# Reading an antibody interface with a Mop domain-containing protein

An arginine near the N-terminus of the target, a Mop domain-containing protein, projects from a strand to meet aromatic and acidic side chains of the starting antibody Fv. The rest of the site, largely strands with a short helical stretch, mixes charged, polar and hydrophobic residues.

Target sequence: MNRLRAVVTQIEGEQNLHIITFDYEGSILKMMGLDLPKGLHVKSHVTLGVKPSHVAIAKNLSGELSYSNQLPAKIVSIENGKLLSNILLHVKGSEVQSFLTLSSSMRMNLQVGDDVTLLMKASELFVMEVEGV

Starting Fv: VH: DVQLQQSGAELVRPGASVKLSCKASGYTFPFLYIHWVKQTPVHGLEWIGAINVDTGYTAYSQKFKGKATKTADKSSSTAYMELRSLTSEDSAVYYCTILEFTRPTGGYWGQGTLVTVSS VL: DIVMTQSPKSMSMSVGERVTLSCKASENVGFELSWYQQKPEQSPKLLIYGAAFRHTGVPDRFTGSGSATDFTLTLSSVQAEDLADYYCGQQDGDKVTFGAGTKLELK

Predicted complex (target, then binder):
């Protein structure tokens, strides 16, 4: 499980749908959720979670992507299995894992030291804990 | 380098409470979560819950809500678990552990604490 | 809560035989699954993380596979030191569950 510390900057709601905006070390992150975590408010400090299989990587990105969360990252390690590639990324002050198919990692020629774009859908990001609750 | 040192074995009477400790050292993780696991021959490993030692956040298995209470001392990197209203069914080995399911930095286990509830 | 079902409950094997242990989740857990080995009188030891990645020092004869709900741990050639209980465990959000374990014995 990837964990990112962030601060809530905005909460937008329409009945059962909420869009939450966070400051993650100067970058904007967005989360789409149905229920608000207990005690969540603007200026709450949170730990966000995202599964490694829900983290995508773009190399030499051009054009536009529908991913709400796009962060500059650097590949710091690669561990290849028979069918999967475990990519460890440095992003701001955190390390984030991405699980790719081995074929995708090879097709993209991912190497340690590559500068890439880390991608996360707003629907796959979640609040793991709210500080002080 | 990471070590989890647990408190010693406990022999207690039914209806009593016991407080177990787990001290973490040698870690460099930005997020220290201590998990507690009960082990018996019948049920094997049962997850009790976890605590974030840095923030005090707790998660509990539904089965162990009301039985177990977790606390932590951030300054000493020590987690505690209190078991209350002990019965013979609480006799077990209790582990503290650092669990990660996608990272090699998990899988550190304490030595276990035997709790025996005897009348 | 997600229920993890391990099978078989126990098995007896000869050295050199191929062994396959099963772990099934009641819900899709993706790749958030680990395998643990526990020898008598010892704490559990991490063997496999992320369903398929061997932890440092784990012999190549151990192979994890599967995703979503169906997972296996395969020993290509069982050795005497592989006598142990084997557990799968998963995390979903902030909660963890383990299987009941499989006991591996030698004939």
């Amino acid at each position: 499980m990837n964990r990112l510390r962030a601060v809530v900057t905005q909460i937008e709601g329409e009945q059962n749908l909420h869009i939450i905006t966070f400051d993650y070390e100067g970058s904007i992150l967005k989360m789409m959720g149905l229920d608000l975590p207990k005690g969540l408010h603007v200026k709450s400090h949170v730990t966000l979670g995202v599964k490694p299989s829900h983290v995508a990587i773009a190399k030499n990105l051009s054009g536009e992507l529908s991913y709400s969360n796009q962060l500059p990252a650097k590949i710091v390690s690669i561990e290849n299995g028979k069918l999967l590639s475990n990519i460890l990324l440095h992003v701001k002050g955190s390390e984030v894992q991405s699980f790719l198919t081995l074929s995708s990692s090879m097709r993209m020629n991912l190497q340690v030291g590559d500068d890439v774009t880390l991608l996360m859908k707003a629907s796959e990001l979640f609040v793991m804990e709210v500080e002080g609750v | 380098d990471v070590q989890l040192q647990q408190s010693g074995a406990e022999l207690v009477r039914p209806g009593a409470s016991v407080k177990l400790s787990c001290k973490a050292s040698g870690y460099t993780f930005p997020f220290l979560y201590i998990h507690w696991v009960k082990q018996t021959p019948v049920h094997g490993l049962e997850w009790i819950g976890a605590i974030n030692v840095d923030t005090g956040y707790t998660a509990y298995s539904q089965k162990f809500k009301g039985k177990a209470t977790k606390t932590a001392d951030k300054s000493s990197s020590t987690a505690y678990m209190e078991l209350r209203s002990l019965t013979s069914e609480d006799s077990a080995v209790y582990y503290c552990t650092i669990l990660e399911f996608t990272r090699p930095t998990g899988g550190y286990w304490g030595q276990g604490t035997l709790v025996t509830v005897s009348s | 809560d997600i229920v993890m079902t391990q099978s078989p409950k126990s098995m007896s094997m000869s050295v050199g035989e191929r062994v396959t242990l099963s772990c099934k989740a009641s819900e899709n857990v993706g790749f958030e699954l680990s395998w643990y080995q526990q020898k008598p009188e010892q704490s559990p030891k991490l063997l496999i993380y992320g369903a398929a990645f061997r932890h440092t020092g784990v012999p190549d004869r151990f192979t994890g596979s599967g995703s979503a709900t169906d997972f296996t741990l395969t020993l290509s050639s069982v050795q005497a030191e592989d006598l142990a209980d084997y557990y799968c465990g998963q995390q979903d959000g902030d909660k963890v569950t383990f299987g009941a374990g499989t006991k591996l014995e030698l004939k």

All structures and binding outcomes here are computed, and none has been tested by experiment. HC and LC mark the antibody's heavy and light chains, and residues without a prefix belong to the target. Numbering is sequential along each chain.

## Candidate 1

What does HC N52→D/HC E100→R/LC D92→Y do to the starting design?

The model rates it far less likely to bind, so the start remains the running best. Originally, HC N52 hydrogen-bonds to E129, HC E100 forms a salt bridge with R3, and LC D92 grazes K51. The variant cannot be placed reliably. Like charges facing E129 and R3 are plausible causes, but no mutation is isolated.

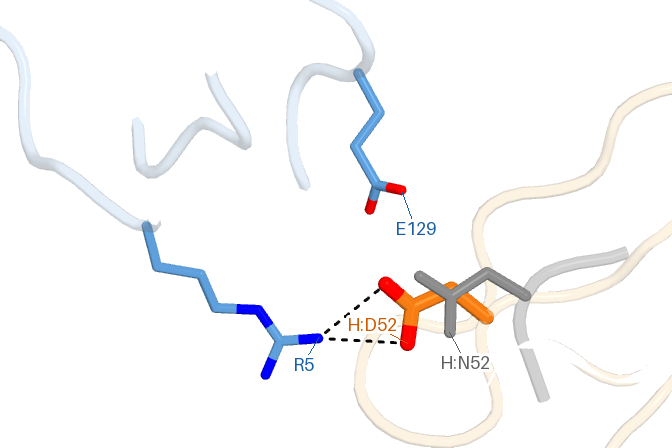
HC N52→D is shown with R5 and E129, with the old side chain gray, the new one orange and target residues blue. Throughout, dashed lines are the polar contacts of just the one model drawn; the discussion ignores those that don't recur across predictions.

## Candidate 2

How does LC G30→D, in CDR-L1, fare?

Binding becomes far more likely, by the model, and this is the new running best. Glycine has no lasting contact, whereas aspartate lies against K51 and hydrogen-bonds to S53. LC E32 also shifts from K51 to M1, and HC Y33 gains packing against E129. A short acidic side chain probably suits this pairing of a lysine and a hydroxyl.

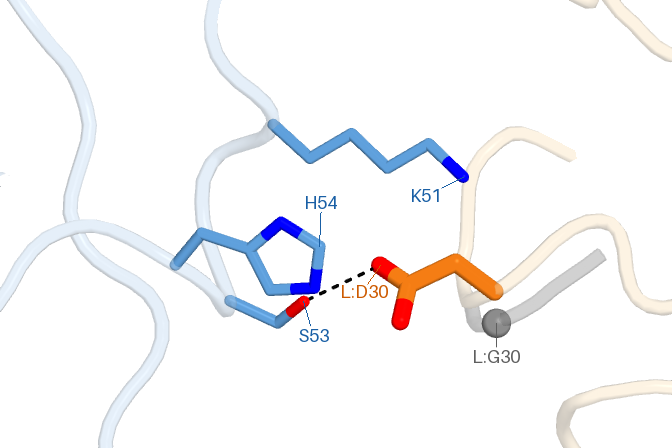
LC G30→D is shown with K51, S53 and H54.

## Candidate 3

What follows from HC F31→H, in CDR-H1?

The candidate is about as likely to bind, by the model, and the running best stays. Both rings rest against R5, so histidine appears to do the same job as phenylalanine.

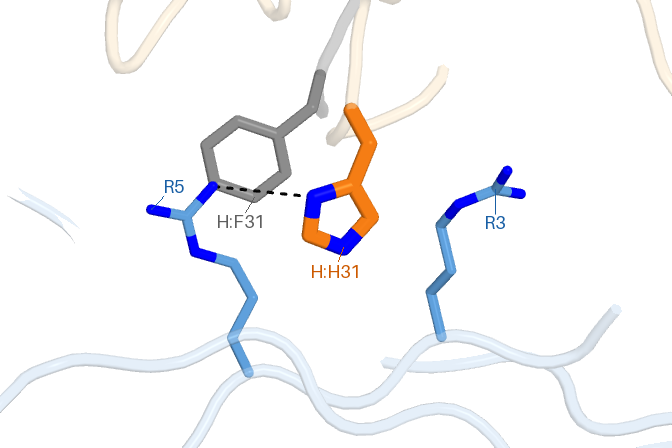
HC F31→H is shown with R3 and R5.

## Candidate 4

What is the effect of LC G50→R, in CDR-L2?

By the model, it is far less likely to bind and is dropped. Glycine only brushes F99, and the arginine variant has no dependable predicted arrangement. There may be too little room for a long, charged side chain beside that hydrophobic ring.

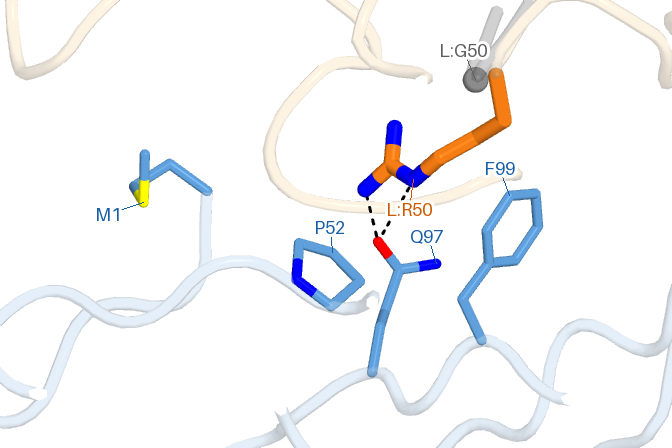
LC G50→R is shown with M1, P52, Q97 and F99.

## Candidate 5

How does LC F53→L, also in CDR-L2, compare with the running best?

The model finds it less likely to bind, so phenylalanine stays. The ring spans E79, L84, N86 and F99. Leucine no longer reaches E79, and LC F31 loses contact with L84. Hydrophobicity alone seems insufficient where a broad, flat side chain can cover more surface.

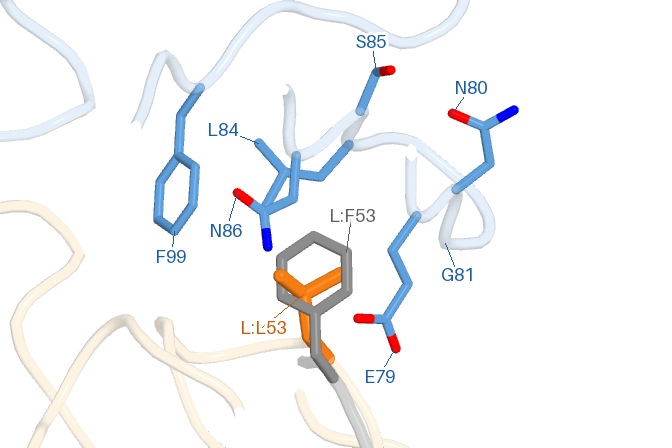
LC F53→L is shown with E79, L84, N86 and F99.

## Candidate 6

What happens with HC Y57→R, in CDR-H2?

Binding is less likely in the model, and the mutation is discarded. Tyrosine lies along E129 and hydrogen-bonds to the M128 backbone. Arginine still touches E129 but bonds to the V133 backbone instead, while HC Y33 loses its packing against E129. Despite the opposite charges, no salt bridge appears that might offset these losses.

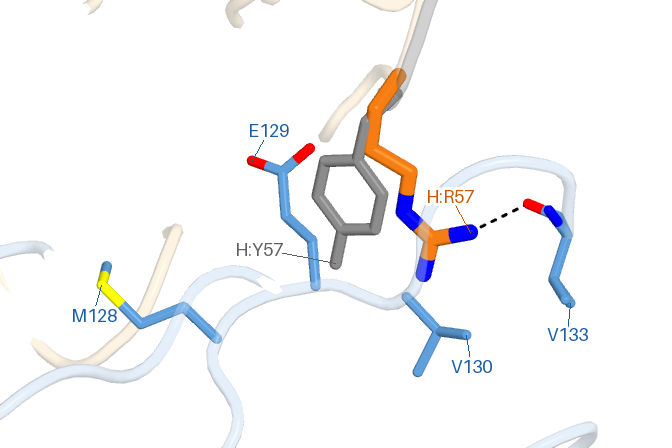
HC Y57→R is shown with M128, E129 and V133.

## Candidate 7

Where does HC Y33→E/HC Y57→K/LC F53→N leave the design?

It is far less likely to bind, by the model, and the running best holds. Beforehand, HC Y33 engages R3 and E129, HC Y57 engages M128 and E129, and LC F53 covers the patch around L84 and F99. No trustworthy complex emerges afterward. Lost aromatic surface or an acid near E129 could be responsible, but the effects cannot be separated.

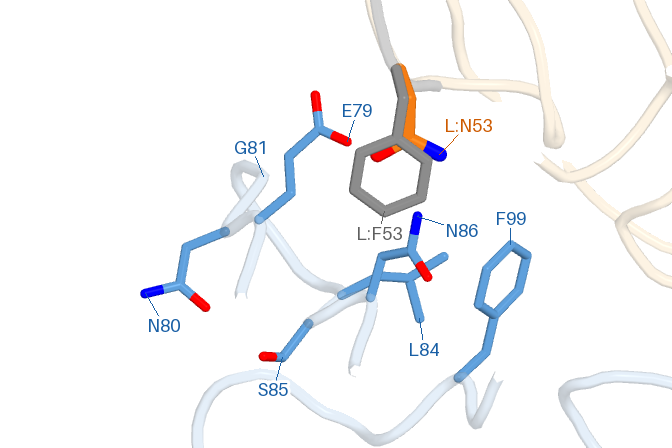
LC F53→N, overlaid on the earlier design's pose, is shown with E79, L84, N86 and F99.

## Candidate 8

How does the design respond to HC T102→I, in CDR-H3?

The model judges it less likely to bind, so threonine is retained. Threonine sits against P52 and F99 while hydrogen-bonding to Q97 and the M1 backbone. Isoleucine keeps the packing and its own backbone bond to Q97, and touches M1 and N2, but loses the side-chain hydrogen bonds. The HC E100 bridge to R3 and the HC R103 bond to N2 also disappear, suggesting that the hydroxyl supports a wider polar network.

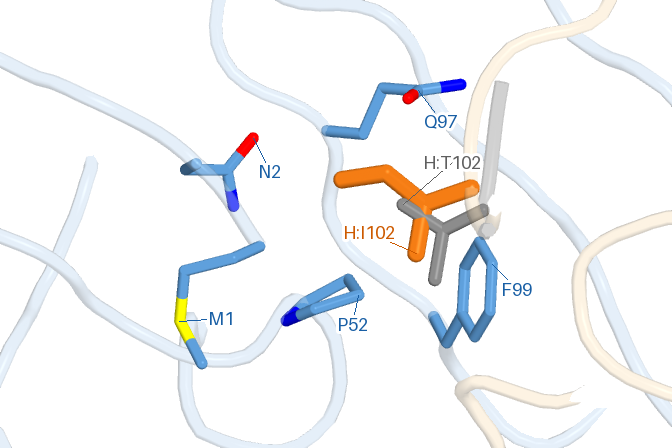
HC T102→I is shown with M1, N2, P52, Q97 and F99.

## Candidate 9

What comes of HC F31→D?

The modeled likelihood of binding is essentially unchanged, and the running best stays. Aspartate replaces ring contact with R5 by a salt bridge to it. The cost of taking charged groups out of water may cancel the attraction.

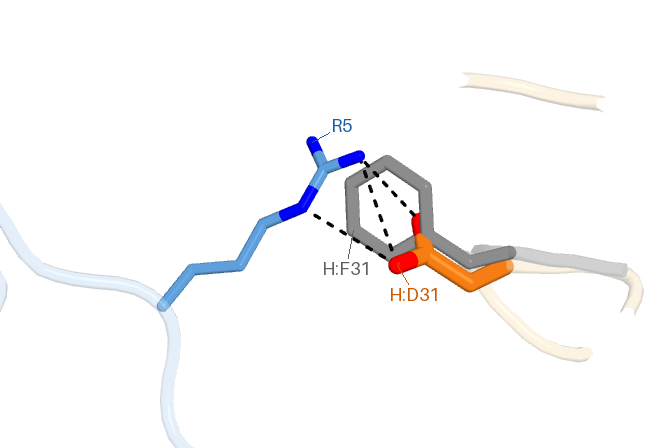
HC F31→D is shown with R5.

## Candidate 10

How does LC G93→L, in CDR-L3, turn out?

It is about equally likely to bind, by the model, and is not kept. Glycine skims F126 and M128. Leucine makes fuller contact with F126, and the HC P30 backbone gains a hydrogen bond to R5. The contacts do not explain why these additions bring no benefit.

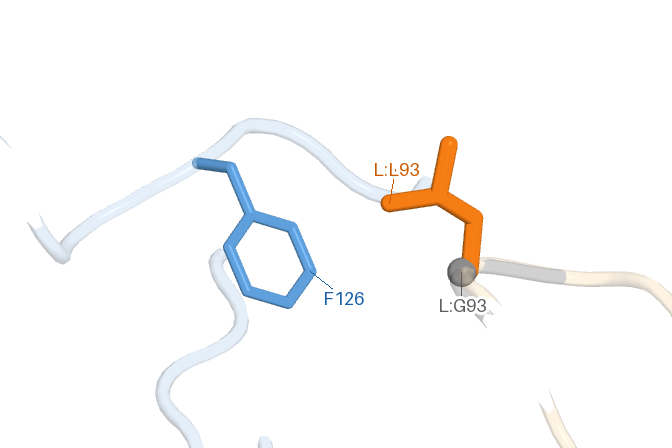
LC G93→L is shown with F126.

## Candidate 11

What does the neighboring mutation LC D94→N do?

This candidate is more likely to bind, by the model, and becomes the running best. Aspartate has no consistent partner, while asparagine hydrogen-bonds to the M128 backbone. An amide can donate a hydrogen bond where a carboxylate cannot, and removing negative charge near E129 may also help.

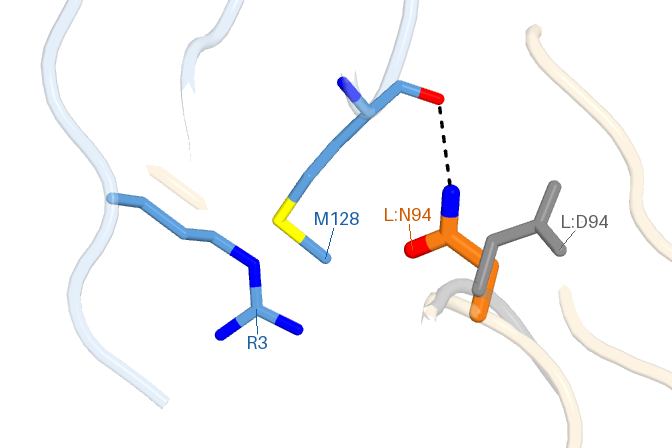
LC D94→N is shown with R3 and M128.

## Candidate 12

With LC N94 in place, how does HC F31→H fare?

The model again finds binding about as likely, and the running best is unchanged. Here either ring contacts both R3 and R5, which suggests that they remain interchangeable.

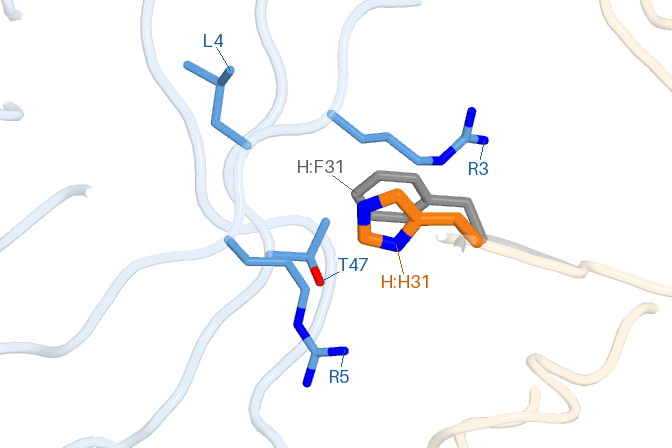
HC F31→H is shown with R3, L4, R5 and T47.

## Candidate 13

What results from HC F31→L/LC D30→N/LC F31→P?

The combination is far less likely to bind, by the model, and is set aside. HC L31 keeps R5 but loses R3. LC N30 loses K51 and now bonds to S53 through its own backbone, while LC P31 still touches S53, L84 and F99. LC E32 moves from M1 to K51 and P52, and the M128 backbone bond passes from LC N94 to HC Y57. Lost charge or a loop constrained by proline could explain the drop, though neither is tested alone.

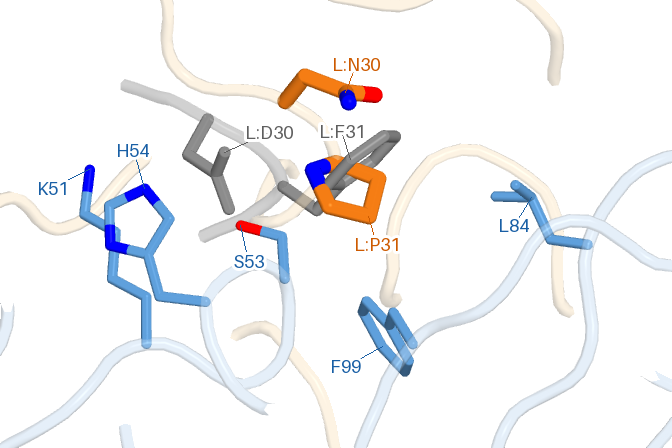
LC D30→N/LC F31→P is shown with K51, S53, H54, L84 and F99.

## Candidate 14

What about the framework mutation LC Y49→F?

Binding is neither more nor less likely to any clear degree in the model, so tyrosine stays. Removing the hydroxyl costs a hydrogen bond to E79 and leaves only glancing contact with E79 and N86. That bond apparently contributes little, perhaps because water can replace it.

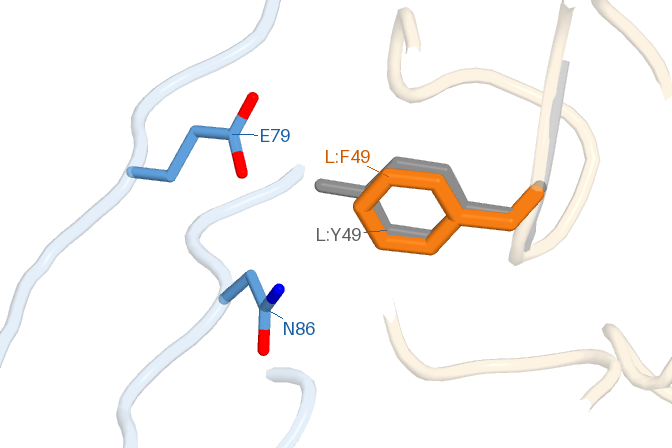
LC Y49→F is shown with E79 and N86.

## Candidate 15

How does HC F31→H/HC Y33→R/HC E100→D compare?

The model makes it more likely to bind, and all three mutations enter the running best. HC R33 replaces tyrosine's hydrogen bond to E129 with a salt bridge, adds a hydrogen bond to T47, and still lies against R3 despite their like charges. HC D100 preserves the bridge to R3, possibly easing that repulsion. HC H31 keeps R5 but loses R3, HC P30 gains contact with R5, and HC T55 loses its bond to E129. The arginine is a tempting explanation, but credit belongs to the set.

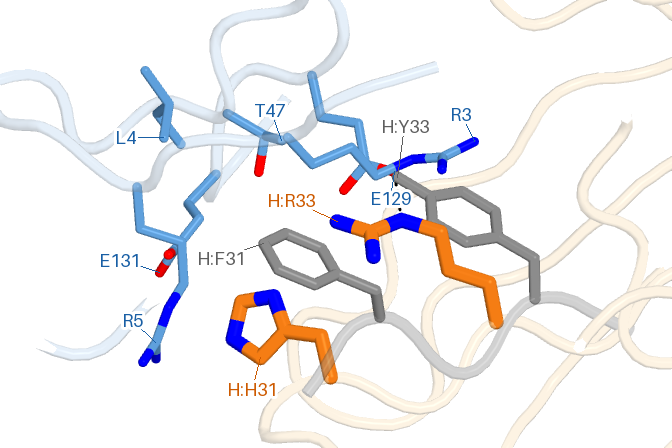
HC F31→H/HC Y33→R is shown with R3, R5, T47 and E129.

## Candidate 16

What follows from HC H31→E?

It is about as likely to bind, by the model, and histidine remains. Glutamate keeps contact with R5 and adds a salt bridge, while HC P30 loses touch with R5. As with aspartate earlier, pairing charges here seems to offer no net advantage.

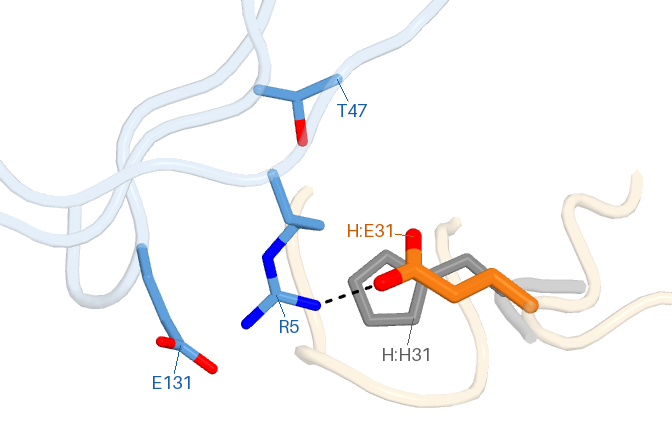
HC H31→E is shown with R5, T47 and E131.

## Candidate 17

What is the effect of LC G50→A?

By the model, binding is less likely, so glycine stays. Alanine presses against F99, which glycine only grazes, but LC F53 loses F99 and HC R33 loses its bond to T47. Together with the arginine result, this suggests that even a methyl group crowds the position.

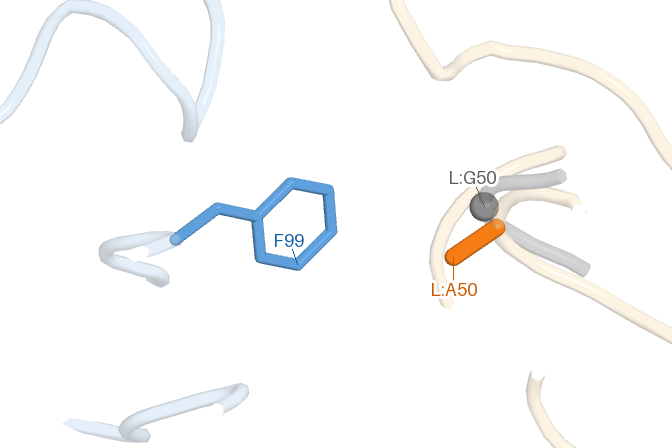
LC G50→A is shown with F99.

## The overall best

Candidate 15 is the best design and, by the model, far more likely to bind than the start. It carries HC F31→H/HC Y33→R/HC E100→D/LC G30→D/LC D94→N, and its interface is confidently predicted.

Final Fv: VH: DVQLQQSGAELVRPGASVKLSCKASGYTFPHLRIHWVKQTPVHGLEWIGAINVDTGYTAYSQKFKGKATKTADKSSSTAYMELRSLTSEDSAVYYCTILDFTRPTGGYWGQGTLVTVSS VL: DIVMTQSPKSMSMSVGERVTLSCKASENVDFELSWYQQKPEQSPKLLIYGAAFRHTGVPDRFTGSGSATDFTLTLSSVQAEDLADYYCGQQDGNKVTFGAGTKLELK

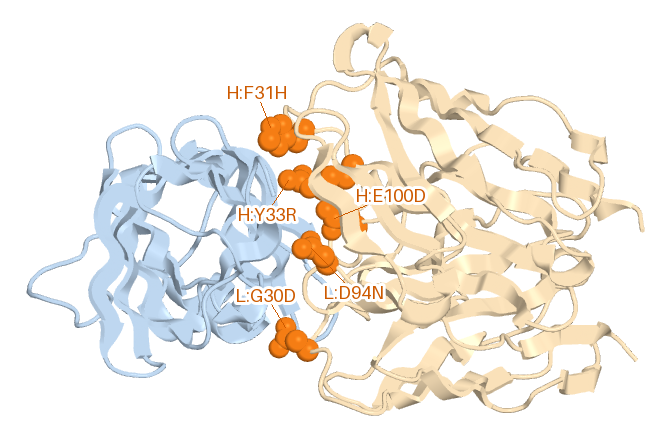
The final complex is shown with the target pale blue, the binder pale orange and side chains that differ from the start as orange spheres.

## What this target wants

The predictions favor a short acid at LC 30, facing K51 and S53, and a neutral amide at LC 94, reaching the M128 backbone. Each is supported by a single mutation, with the larger gain at LC 30.

Around L84 and F99, they favor an aromatic ring at LC 53, alongside LC F31, with glycine at LC 50 apparently leaving room. Nearby, threonine at HC 102 combines packing with hydrogen bonds to M1 and Q97, beside the polar contacts of HC R103.

Around R3 and E129, the favored arrangement has arginine at HC 33 and an acid at HC 100, supported as a combination, with asparagine at HC 52 and tyrosine at HC 57. HC 31 tolerates rings or acids, and LC 49 can spare its hydroxyl.

The predictions argue against enlarging LC 50, replacing the rings at LC 53 or HC 57, or making HC 102 purely hydrophobic. Charge reversal at HC 100 and proline at LC 31 are suspect, though seen only with other mutations. An added contact should always be weighed against those it displaces.